Shaping a nanobody against ribosomal protein uL14

A lysine stood out in this site, a positive charge on a strand beside a hydrophobic patch. It belonged to the target, large ribosomal subunit protein uL14 of Geobacillus kaustophilus, and the binder was a 116-residue nanobody. All structures and binding outcomes here were computed, and none was measured.

Target sequence: MIQQESRLKVADNSGAREVLVIKVLGGSGRRYANIGDVVVATVKDATPGGVVKKGQVVKAVVVRTKRGVRRPDGSYIRFDENACVIIRDDKSPRGTRIFGPVARELRDKDFMKIISLAPEVI

Starting nanobody: QLQLVESGGGLVQAGGSMRLSCAASGSISGHLMGWHRQAPGKQRELVAAIGDDSTWIDDSVKGRFTISRDNTKNTVYLQMNSLKVEDTAVYYCARFNLEPGKANYWGQGTQVTVSS

Backbone model:
Amino acid sequence: MIQQESRLKVADNSGAREVLVIKVLGGSGRRYANIGDVVVATVKDATPGGVVKKGQVVKAVVVRTKRGVRRPDGSYIRFDENACVIIRDDKSPRGTRIFGPVARELRDKDFMKIISLAPEVI
Amino acid sequence: QLQLVESGGGLVQAGGSMRLSCAASGSISGHLMGWHRQAPGKQRELVAAIGDDSTWIDDSVKGRFTISRDNTKNTVYLQMNSLKVEDTAVYYCARFNLEPGKANYWGQGTQVTVSS
Repeated sequence: MIQQESRLKVADNSGAREVLVIKVLGGSGRRYANIGDVVVATVKDATPGGVVKKGQVVKAVVVRTKRGVRRPDGSYIRFDENACVIIRDDKSPRGTRIFGPVARELRDKDFMKIISLAPEVI
Repeated sequence: QLQLVESGGGLVQAGGSMRLSCAASGSISGHLMGWHRQAPGKQRELVAAIGDDSTWIDDSVKGRFTISRDNTKNTVYLQMNSLKVEDTAVYYCARFNLEPGKANYWGQGTQVTVSS
């Protein structure tokens, strides 16, 4: 489960490669995040010259989880990693490209720019 | 061992302002610092965080609270304006230990009480 101290791969070209979660947003006492949830994180690893730098505090939306989600039709979608996209306050990505698939549940949470940029929505 | 000492708490009327300080016994440069609060019977919650050149403020206090730091004094500040009774809590300063399984460094806390 994704919570404080969890590490997430970054699935965009913002320059961040990995972040460490410092807070799960979505109300007082919220502990766990899944697909479509927003976290506050610090950048643990980054490429030089990117939009974000190592040590920055950022917001990110979870786009893939190993735990996955169950869908109303009874199917279950899981990924081989926990991954996020770094976002602005308006839910738009800070990068210009999204790497790999994102879960379609992001559409229900109004992450439409991320959906439009993703190479695959599953 | 790093020590963190909070100060500046006390009693204030609703609508008032207060500034909390967190003095560290060692360098805070390059470290993520934060202010947490714990109201009676509630879990401790992060309300603000600050890196060297970035900040985050929780939505519940956005526009009212401002976090800042002075690395030359090894001190972090929380400016609290337009205080509400619901802001009543013990406020804790922390330096995040971002390695998995390692505890943060915590201060002993300072009480903030907002009266109506």

Numbering runs sequentially along each chain, without an antibody scheme. In the starting model that lysine, Lys23, formed a salt bridge with the nanobody's Asp58, hydrogen-bonded to the backbone of framework Leu46, and lay against Trp56 of CDR2. The nanobody's Leu32 and Phe96 covered target Ile22, and its Ser54 hydrogen-bonded to the backbone of target Val57. CDR3 reached across to the target's Glu5, Arg7 and Leu20. Each mutant was made from the best design at that point, called the parent.

Predicted binding of the D52V mutant showed a gain over the starting design. Asp52 in CDR2 had made no lasting contact, whereas valine rested against target Gly55 and the two backbones formed a hydrogen bond. A glycine leaves its main chain exposed, and a compact nonpolar group probably settled there more easily than a carboxylate. Although the binder's Pro100 left target Arg7, this became the parent.

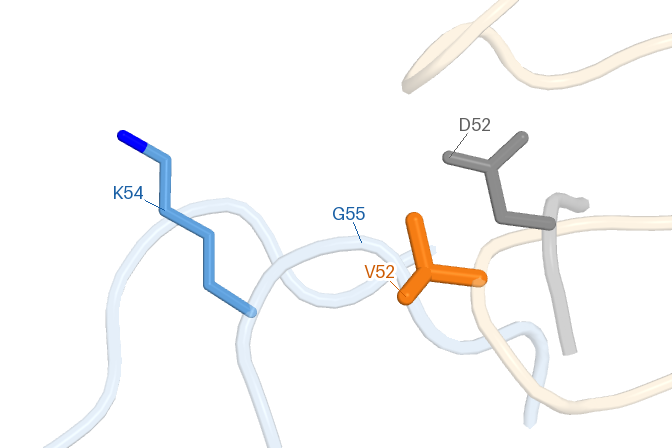
D52V beside target Lys54 and Gly55, with the old side chain in gray, the new one in orange and target residues in blue. In every panel, a dashed line is a polar contact in that particular model; some don't hold up in repeat predictions, and the text doesn't count them.

V52T seemed to hurt predicted binding. Threonine kept the backbone hydrogen bond to target Gly55 but lost the packing. It is nearly valine's shape, with a hydroxyl for one methyl, so the nonpolar surface probably mattered. Elsewhere the binder's Leu98 and Glu99 engaged target Arg7, while its Lys62 lost a salt bridge to target Asp89. Valine stayed.

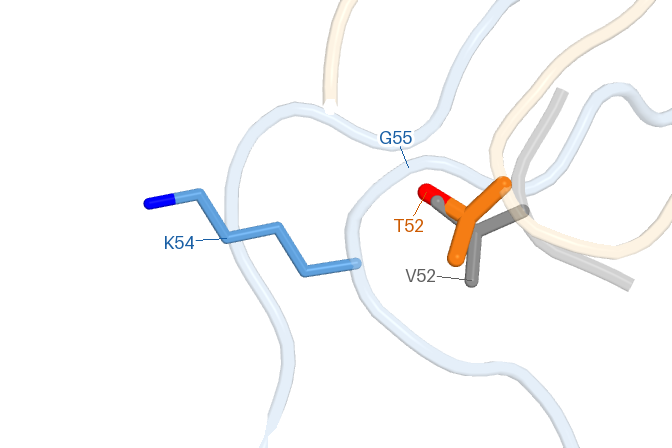
V52T with target Lys54 and Gly55.

For W56F/A103P, modelled binding was up. The smaller ring at CDR2 position 56 still lay on target Lys23, Val40 and Val57, and traded Leu25 for Lys59. Position 103 in CDR3 had no consistent contact either way, though proline may have stiffened the loop, whose Pro100 returned to target Arg7. Neither replacement could be credited alone, and both were carried forward.

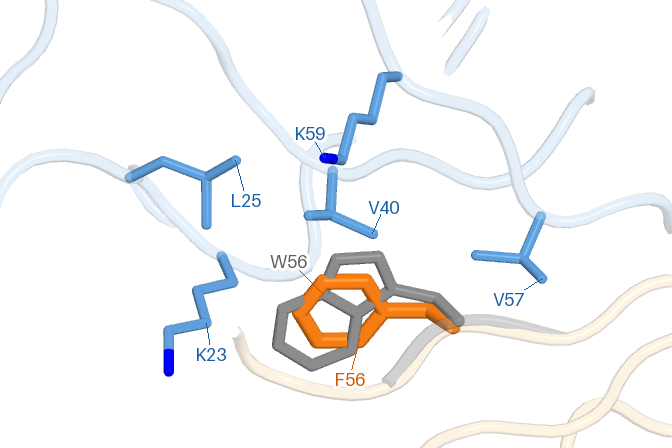
W56F among target Lys23, Leu25, Val40, Val57 and Lys59.

Much tighter binding was computed for P100T. Proline had leaned on target Arg7, and threonine lay against Glu5 instead. The binder's neighbouring Glu99 gained salt bridges to target Arg7 and Lys44 and a backbone hydrogen bond to Arg7, while its Leu98 came off target Thr42. Removing proline's backbone constraint plausibly let CDR3 turn its acid toward this basic pair. This mutant became the parent.

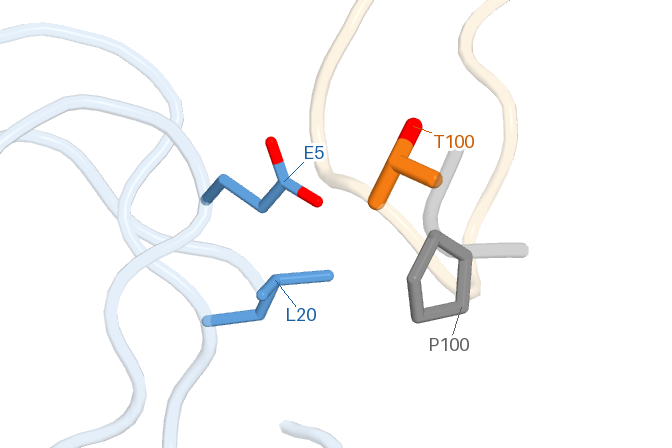
P100T near target Glu5 and Leu20, with the old binder superposed on the new pose.

G51W was a large loss for predicted binding. Gly51 in CDR2 had only grazed target Gly55 and Val57, and with tryptophan the nanobody could not be placed reliably. There may have been no room for an indole, but no dependable contacts remained to confirm that.

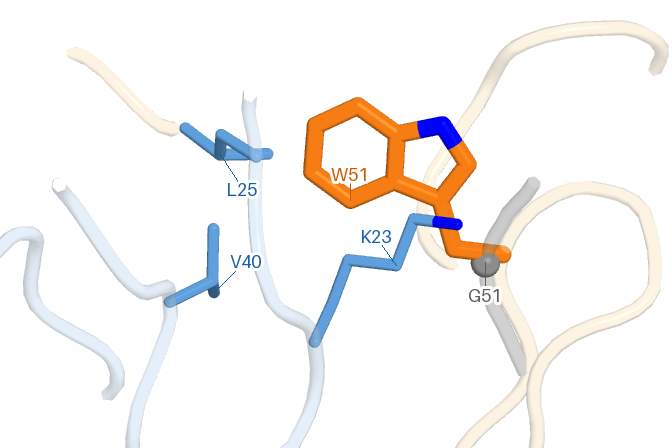
G51W with target Lys23, Leu25 and Val40, the old binder overlaid on the new pose.

The T100H mutant came out level with the parent in predicted binding. Histidine lay against target Glu5 just as threonine had, suggesting that this contact did not need threonine's particular shape. Thr100 was kept.

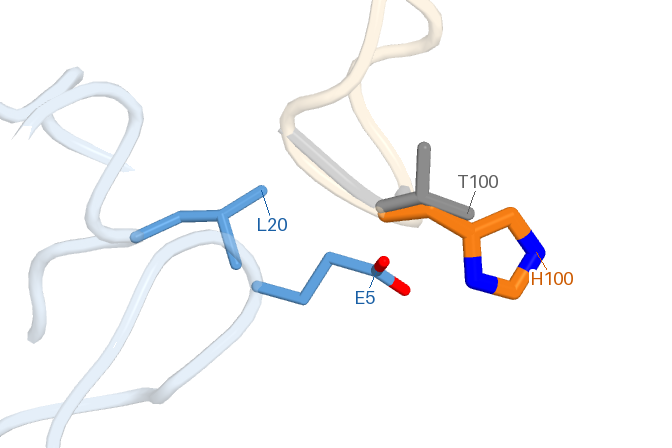
T100H beside target Glu5 and Leu20.

V52D/K102R appeared to weaken binding in the model. Back as aspartate, position 52 lost its hold on target Gly55, and the binder's Leu32 slipped off target Ile22. Arg102 preserved the lysine's salt bridge to target Glu5 and added a hydrogen bond to Gln4. Given the earlier result for D52V alone, the reversion was the likelier cause.

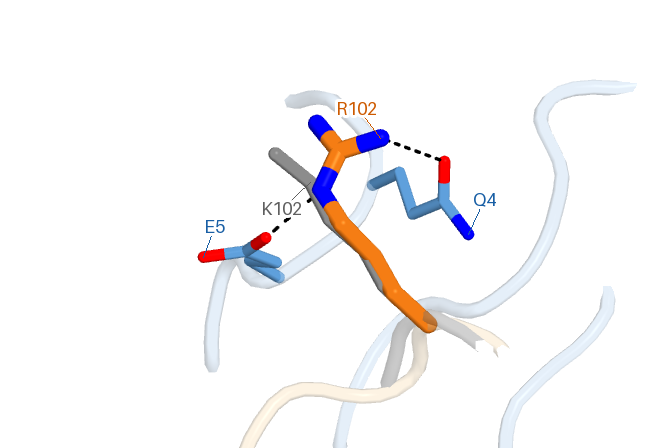
K102R with target Gln4 and Glu5.

With G51S, predicted binding was down. Serine, like glycine, only brushed the target, but the binder's Val52 lost its backbone bond to target Gly55, and its Leu32 left target Ile22 and Val57. New contacts from binder Glu45 to the target's Ser28 and Gly29 did not compensate. Even a small side chain here seemed to unseat CDR2.

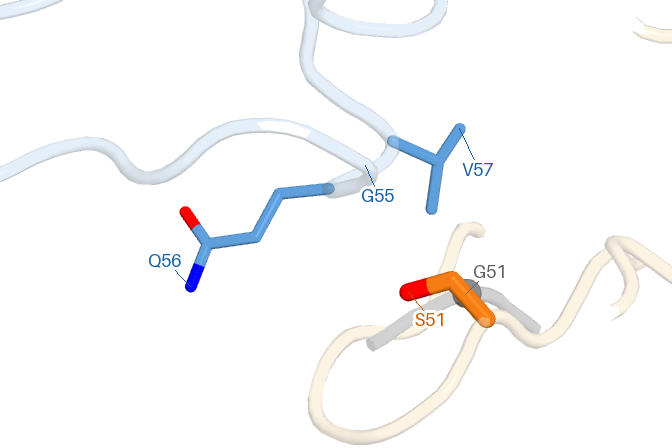
G51S beside target Gly55, Gln56 and Val57.

Computed binding was essentially unaltered for F96L/T100K. Leucine covered target Ile22 as phenylalanine had, while Lys100 merely skimmed target Glu5 and Leu20. CDR3 lost backbone hydrogen bonds to target Arg7 and Lys44 but regained packing on Thr42, which may have offset them. The parent was retained.

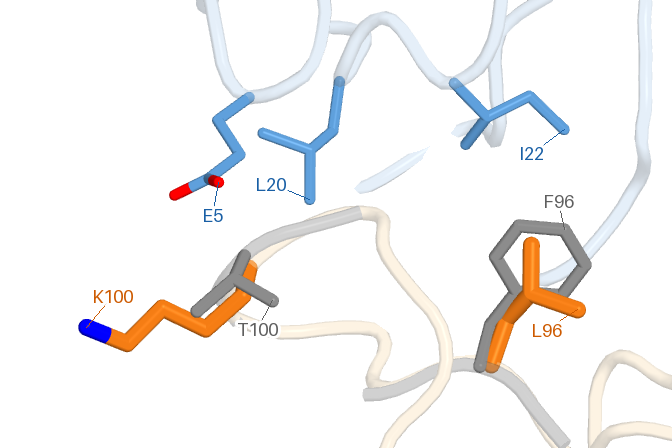
F96L/T100K with target Glu5, Leu20 and Ile22.

T100G/G101S was a loss for modelled binding. Gly100 exchanged threonine's contact with target Glu5 for a backbone bond to Thr42. Ser101 kept the backbone bond to target Gln4 and added packing against Glu5 and Leu20. However, CDR3's backbone bonds to target Arg7 and Lys44 disappeared, and binder Leu32 left target Ile22. Moving the glycine perhaps reshaped the turn, though the two replacements were not separated.

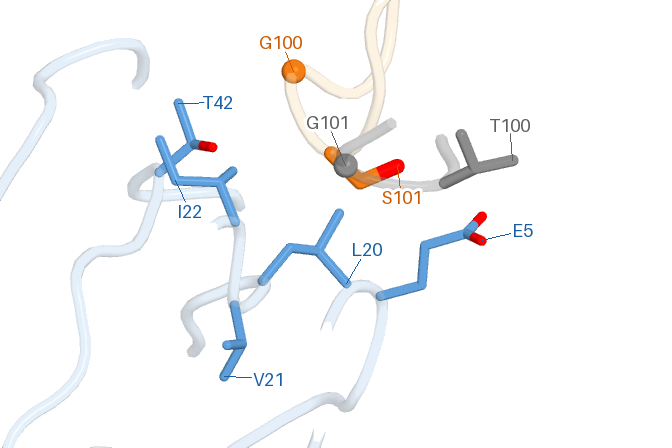
T100G/G101S with target Glu5, Leu20, Val21, Ile22 and Thr42.

When F56V/E99Q was examined, the prediction was parity with the parent. Val56 lost target Leu25 but touched Val40, Val57, Val58 and Lys59. Neutral Gln99 gave up the bonds to target Arg7 and Lys44. Target Lys23 switched its salt bridge from the binder's Asp58 to Glu45, which also reached target Ser28 and Gly29. The contacts did not clearly explain why the losses cost so little, and neither replacement was kept.

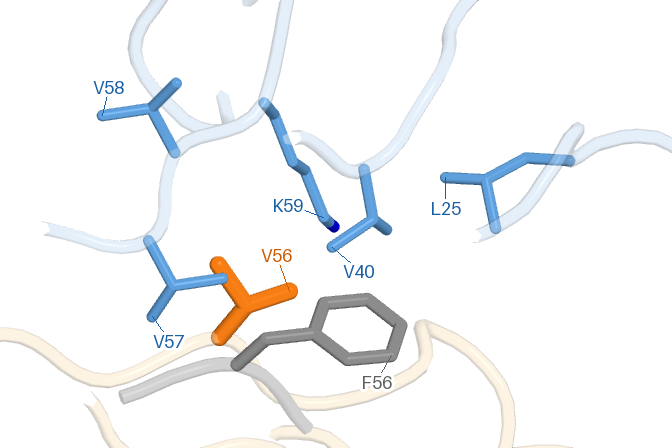
F56V among target Leu25, Val40, Val57, Val58 and Lys59.

V52Q looked harmful to predicted binding. Glutamine hovered near target Lys54, Gly55 and Gln56 without valine's packing or backbone hydrogen bond, and binder Leu32 again lost target Ile22. Like aspartate and threonine, it was probably too polar to sit snugly on this stretch of backbone.

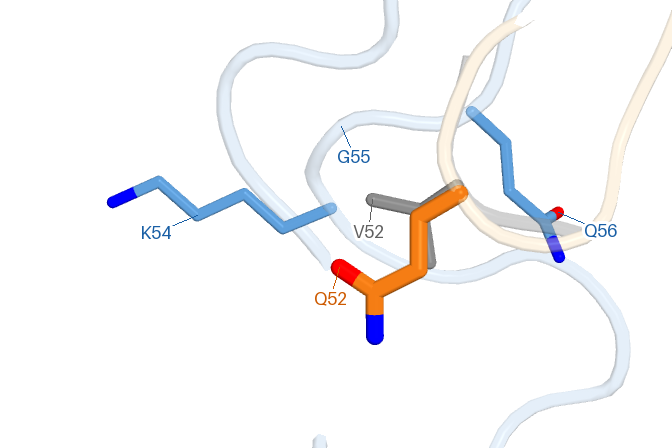
V52Q beside target Lys54, Gly55 and Gln56.

For E99W, expected binding was flat. Tryptophan could not form the salt bridges to target Arg7 and Lys44, yet the backbone bond to Arg7 survived, and binder Glu45 picked up target Lys23, Ser28 and Gly29. Either those gains compensated, or the salt bridges had been worth less than they looked. Glu99 stayed.

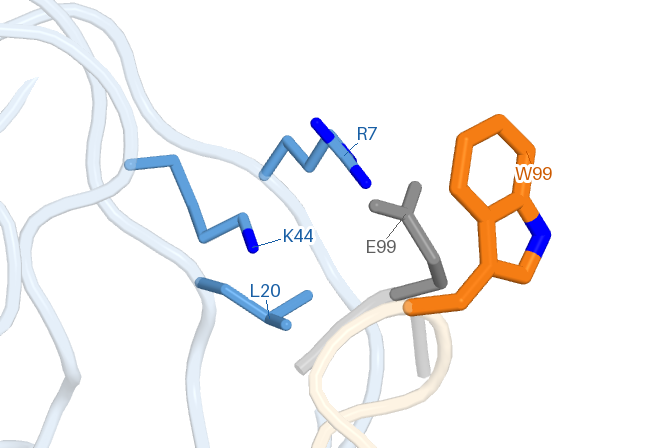
E99W with target Arg7, Leu20 and Lys44.

The calculation gave about the same binding for T100W. The indole took over threonine's contact with target Glu5, while binder Glu45 reached target Ser28 and Gly29 and binder Leu32 left target Val57. With such different side chains tolerated at 100, the earlier gain probably came from removing proline. The parent was unchanged.

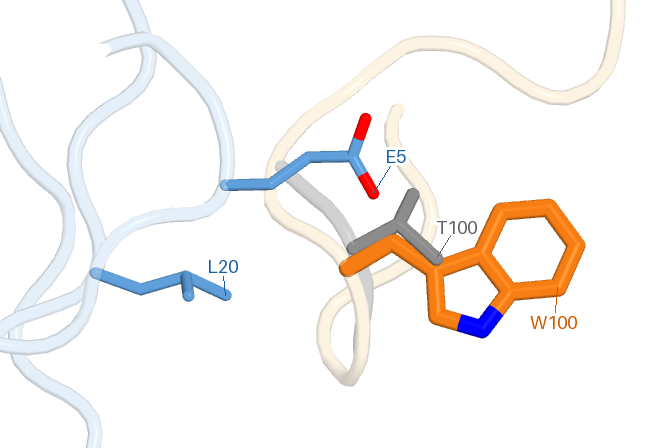
T100W beside target Glu5 and Leu20.

L32V/G101L was predicted to be binding-neutral. The shorter Val32 in CDR1 kept target Val57 and exchanged Ile22 for Thr42, while Leu101 lost glycine's backbone bond to target Gln4. CDR3 also shed backbone bonds to target Arg7 and Lys44, but its Thr100 bonded to Arg7 and its Leu98 met target Lys54. The changes apparently balanced, and neither replacement went forward.

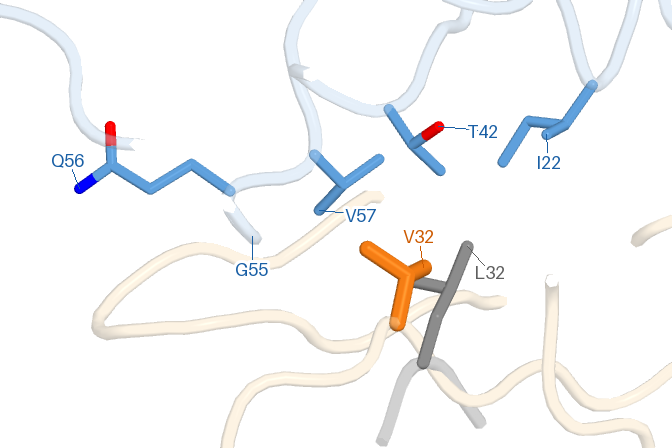
L32V with target Ile22, Thr42, Gly55, Gln56 and Val57.

Modelled binding of the F56L mutant fell below the parent's. Leucine held target Val40, Val57 and Lys59 but missed Leu25, and CDR3 lost salt bridges to target Lys44 and Glu5 along with its backbone bond to Arg7. A ring may span this patch better, although valine had also missed Leu25 and was tolerated alongside E99Q, so that contact could not be the whole explanation.

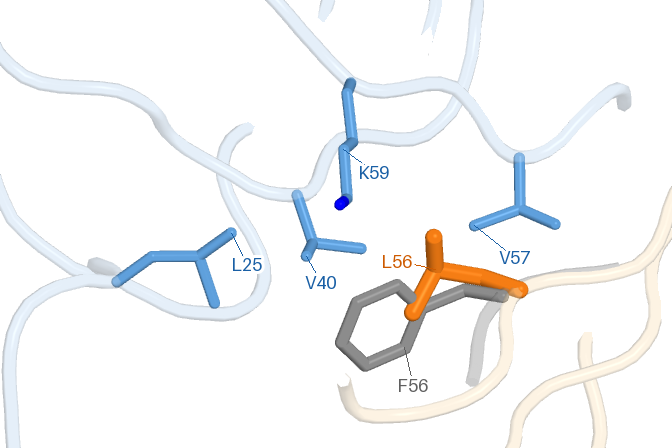
F56L among target Leu25, Val40, Val57 and Lys59.

V52T/S54Q seemed to hurt predicted binding badly. Thr52 lost both the packing and the backbone bond at target Gly55. Gln54 still touched target Gln56 but lacked serine's packing and hydrogen bond at Val57, and the binder's Leu32, Leu46 and Phe56 also lost contacts. Since V52T alone had done less harm, the long glutamine probably added to the damage by displacing CDR2.

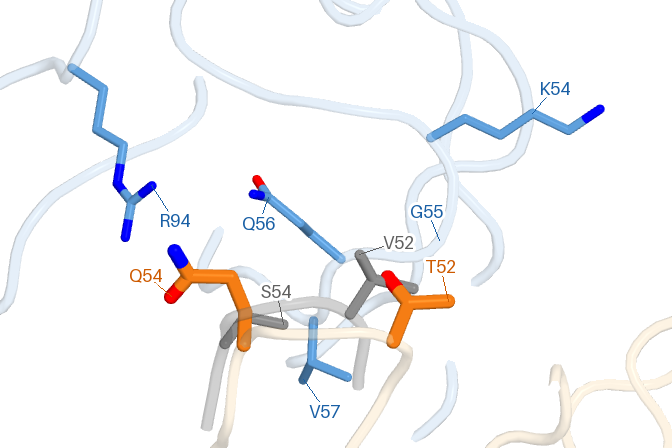
V52T/S54Q with target Lys54, Gly55, Gln56, Val57 and Arg94.

With E99G, computed binding was level. Removing the side chain abolished the salt bridges to target Arg7 and Lys44, but the backbone bond to Arg7 remained, and binder Phe56 gained contact with target Lys23. This strengthened the inference that the charge at 99 contributed little, as is common for ion pairs competing with water. The parent stood.

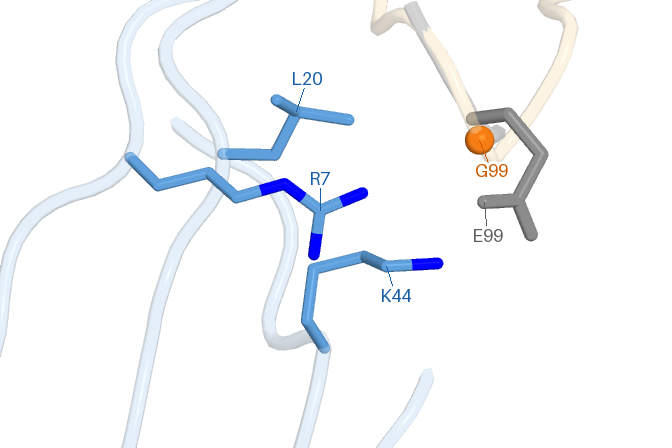
E99G with target Arg7, Leu20 and Lys44.

Far weaker binding was computed for L32H/K102L. In the parent, Leu32 had rested on target Ile22 and Val57, while Lys102 lay against target Gln4 and paired with Glu5. The mutant yielded no trustworthy arrangement of the complex. A polar ring on the hydrophobic patch, the missing charge, or both could have been responsible.

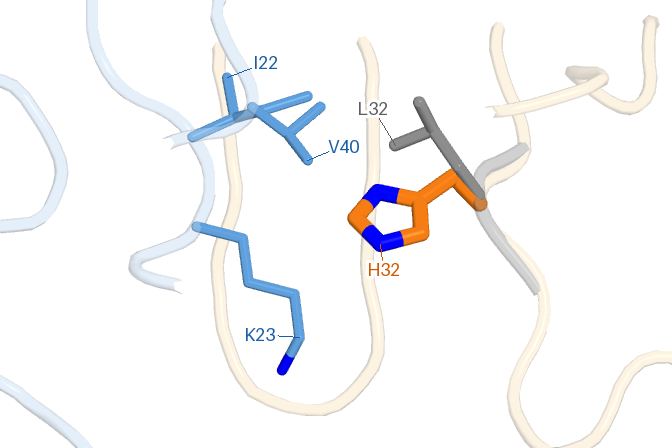
L32H near target Ile22, Lys23 and Val40, with the old binder superposed on the new pose.

The best design overall was D52V/W56F/P100T/A103P, with a confidently modelled interface and far better predicted binding than the start.

Final nanobody: QLQLVESGGGLVQAGGSMRLSCAASGSISGHLMGWHRQAPGKQRELVAAIGVDSTFIDDSVKGRFTISRDNTKNTVYLQMNSLKVEDTAVYYCARFNLETGKPNYWGQGTQVTVSS

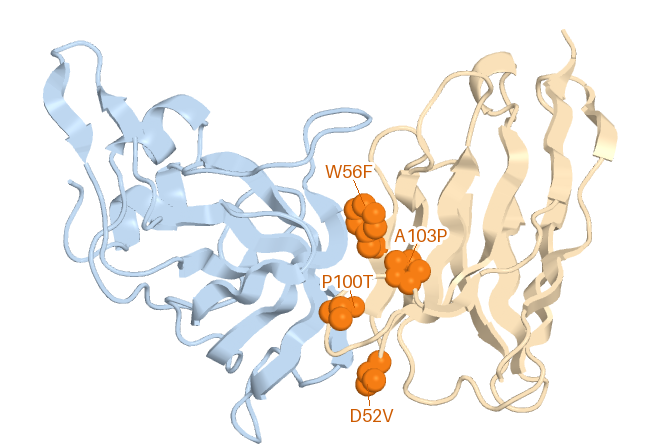
The whole final complex, with the target pale blue, the binder pale orange and side chains that differ from the start as orange spheres.

The predictions favored a CDR2 fitted closely to the target's backbone from Gly55 to Val57. On the binder, that meant glycine at 51, nonpolar valine at 52 and, probably, a small hydrogen-bonding serine at 54. They also favored hydrophobic cover nearby, with binder Leu32 and Phe96 on target Ile22, and binder Phe56 across target Leu25, Val40, Val57 and Lys59. Smaller aliphatic residues at those three positions held level only in double mutants. Around this core, binder Leu46 and Asp58 held target Lys23, and binder Lys62 paired with target Asp89.

In CDR3, the models favored a loop able to offer its backbone to target Gln4, Arg7 and Lys44, with binder Lys102 beside target Glu5. Side chains at 99 and 100 could vary widely once the proline was gone. The choices to avoid, on these predictions, were proline at 100, added bulk at 51, polar residues at 52 and leucine at 56, together with the pairs T100G/G101S, V52T/S54Q and L32H/K102L.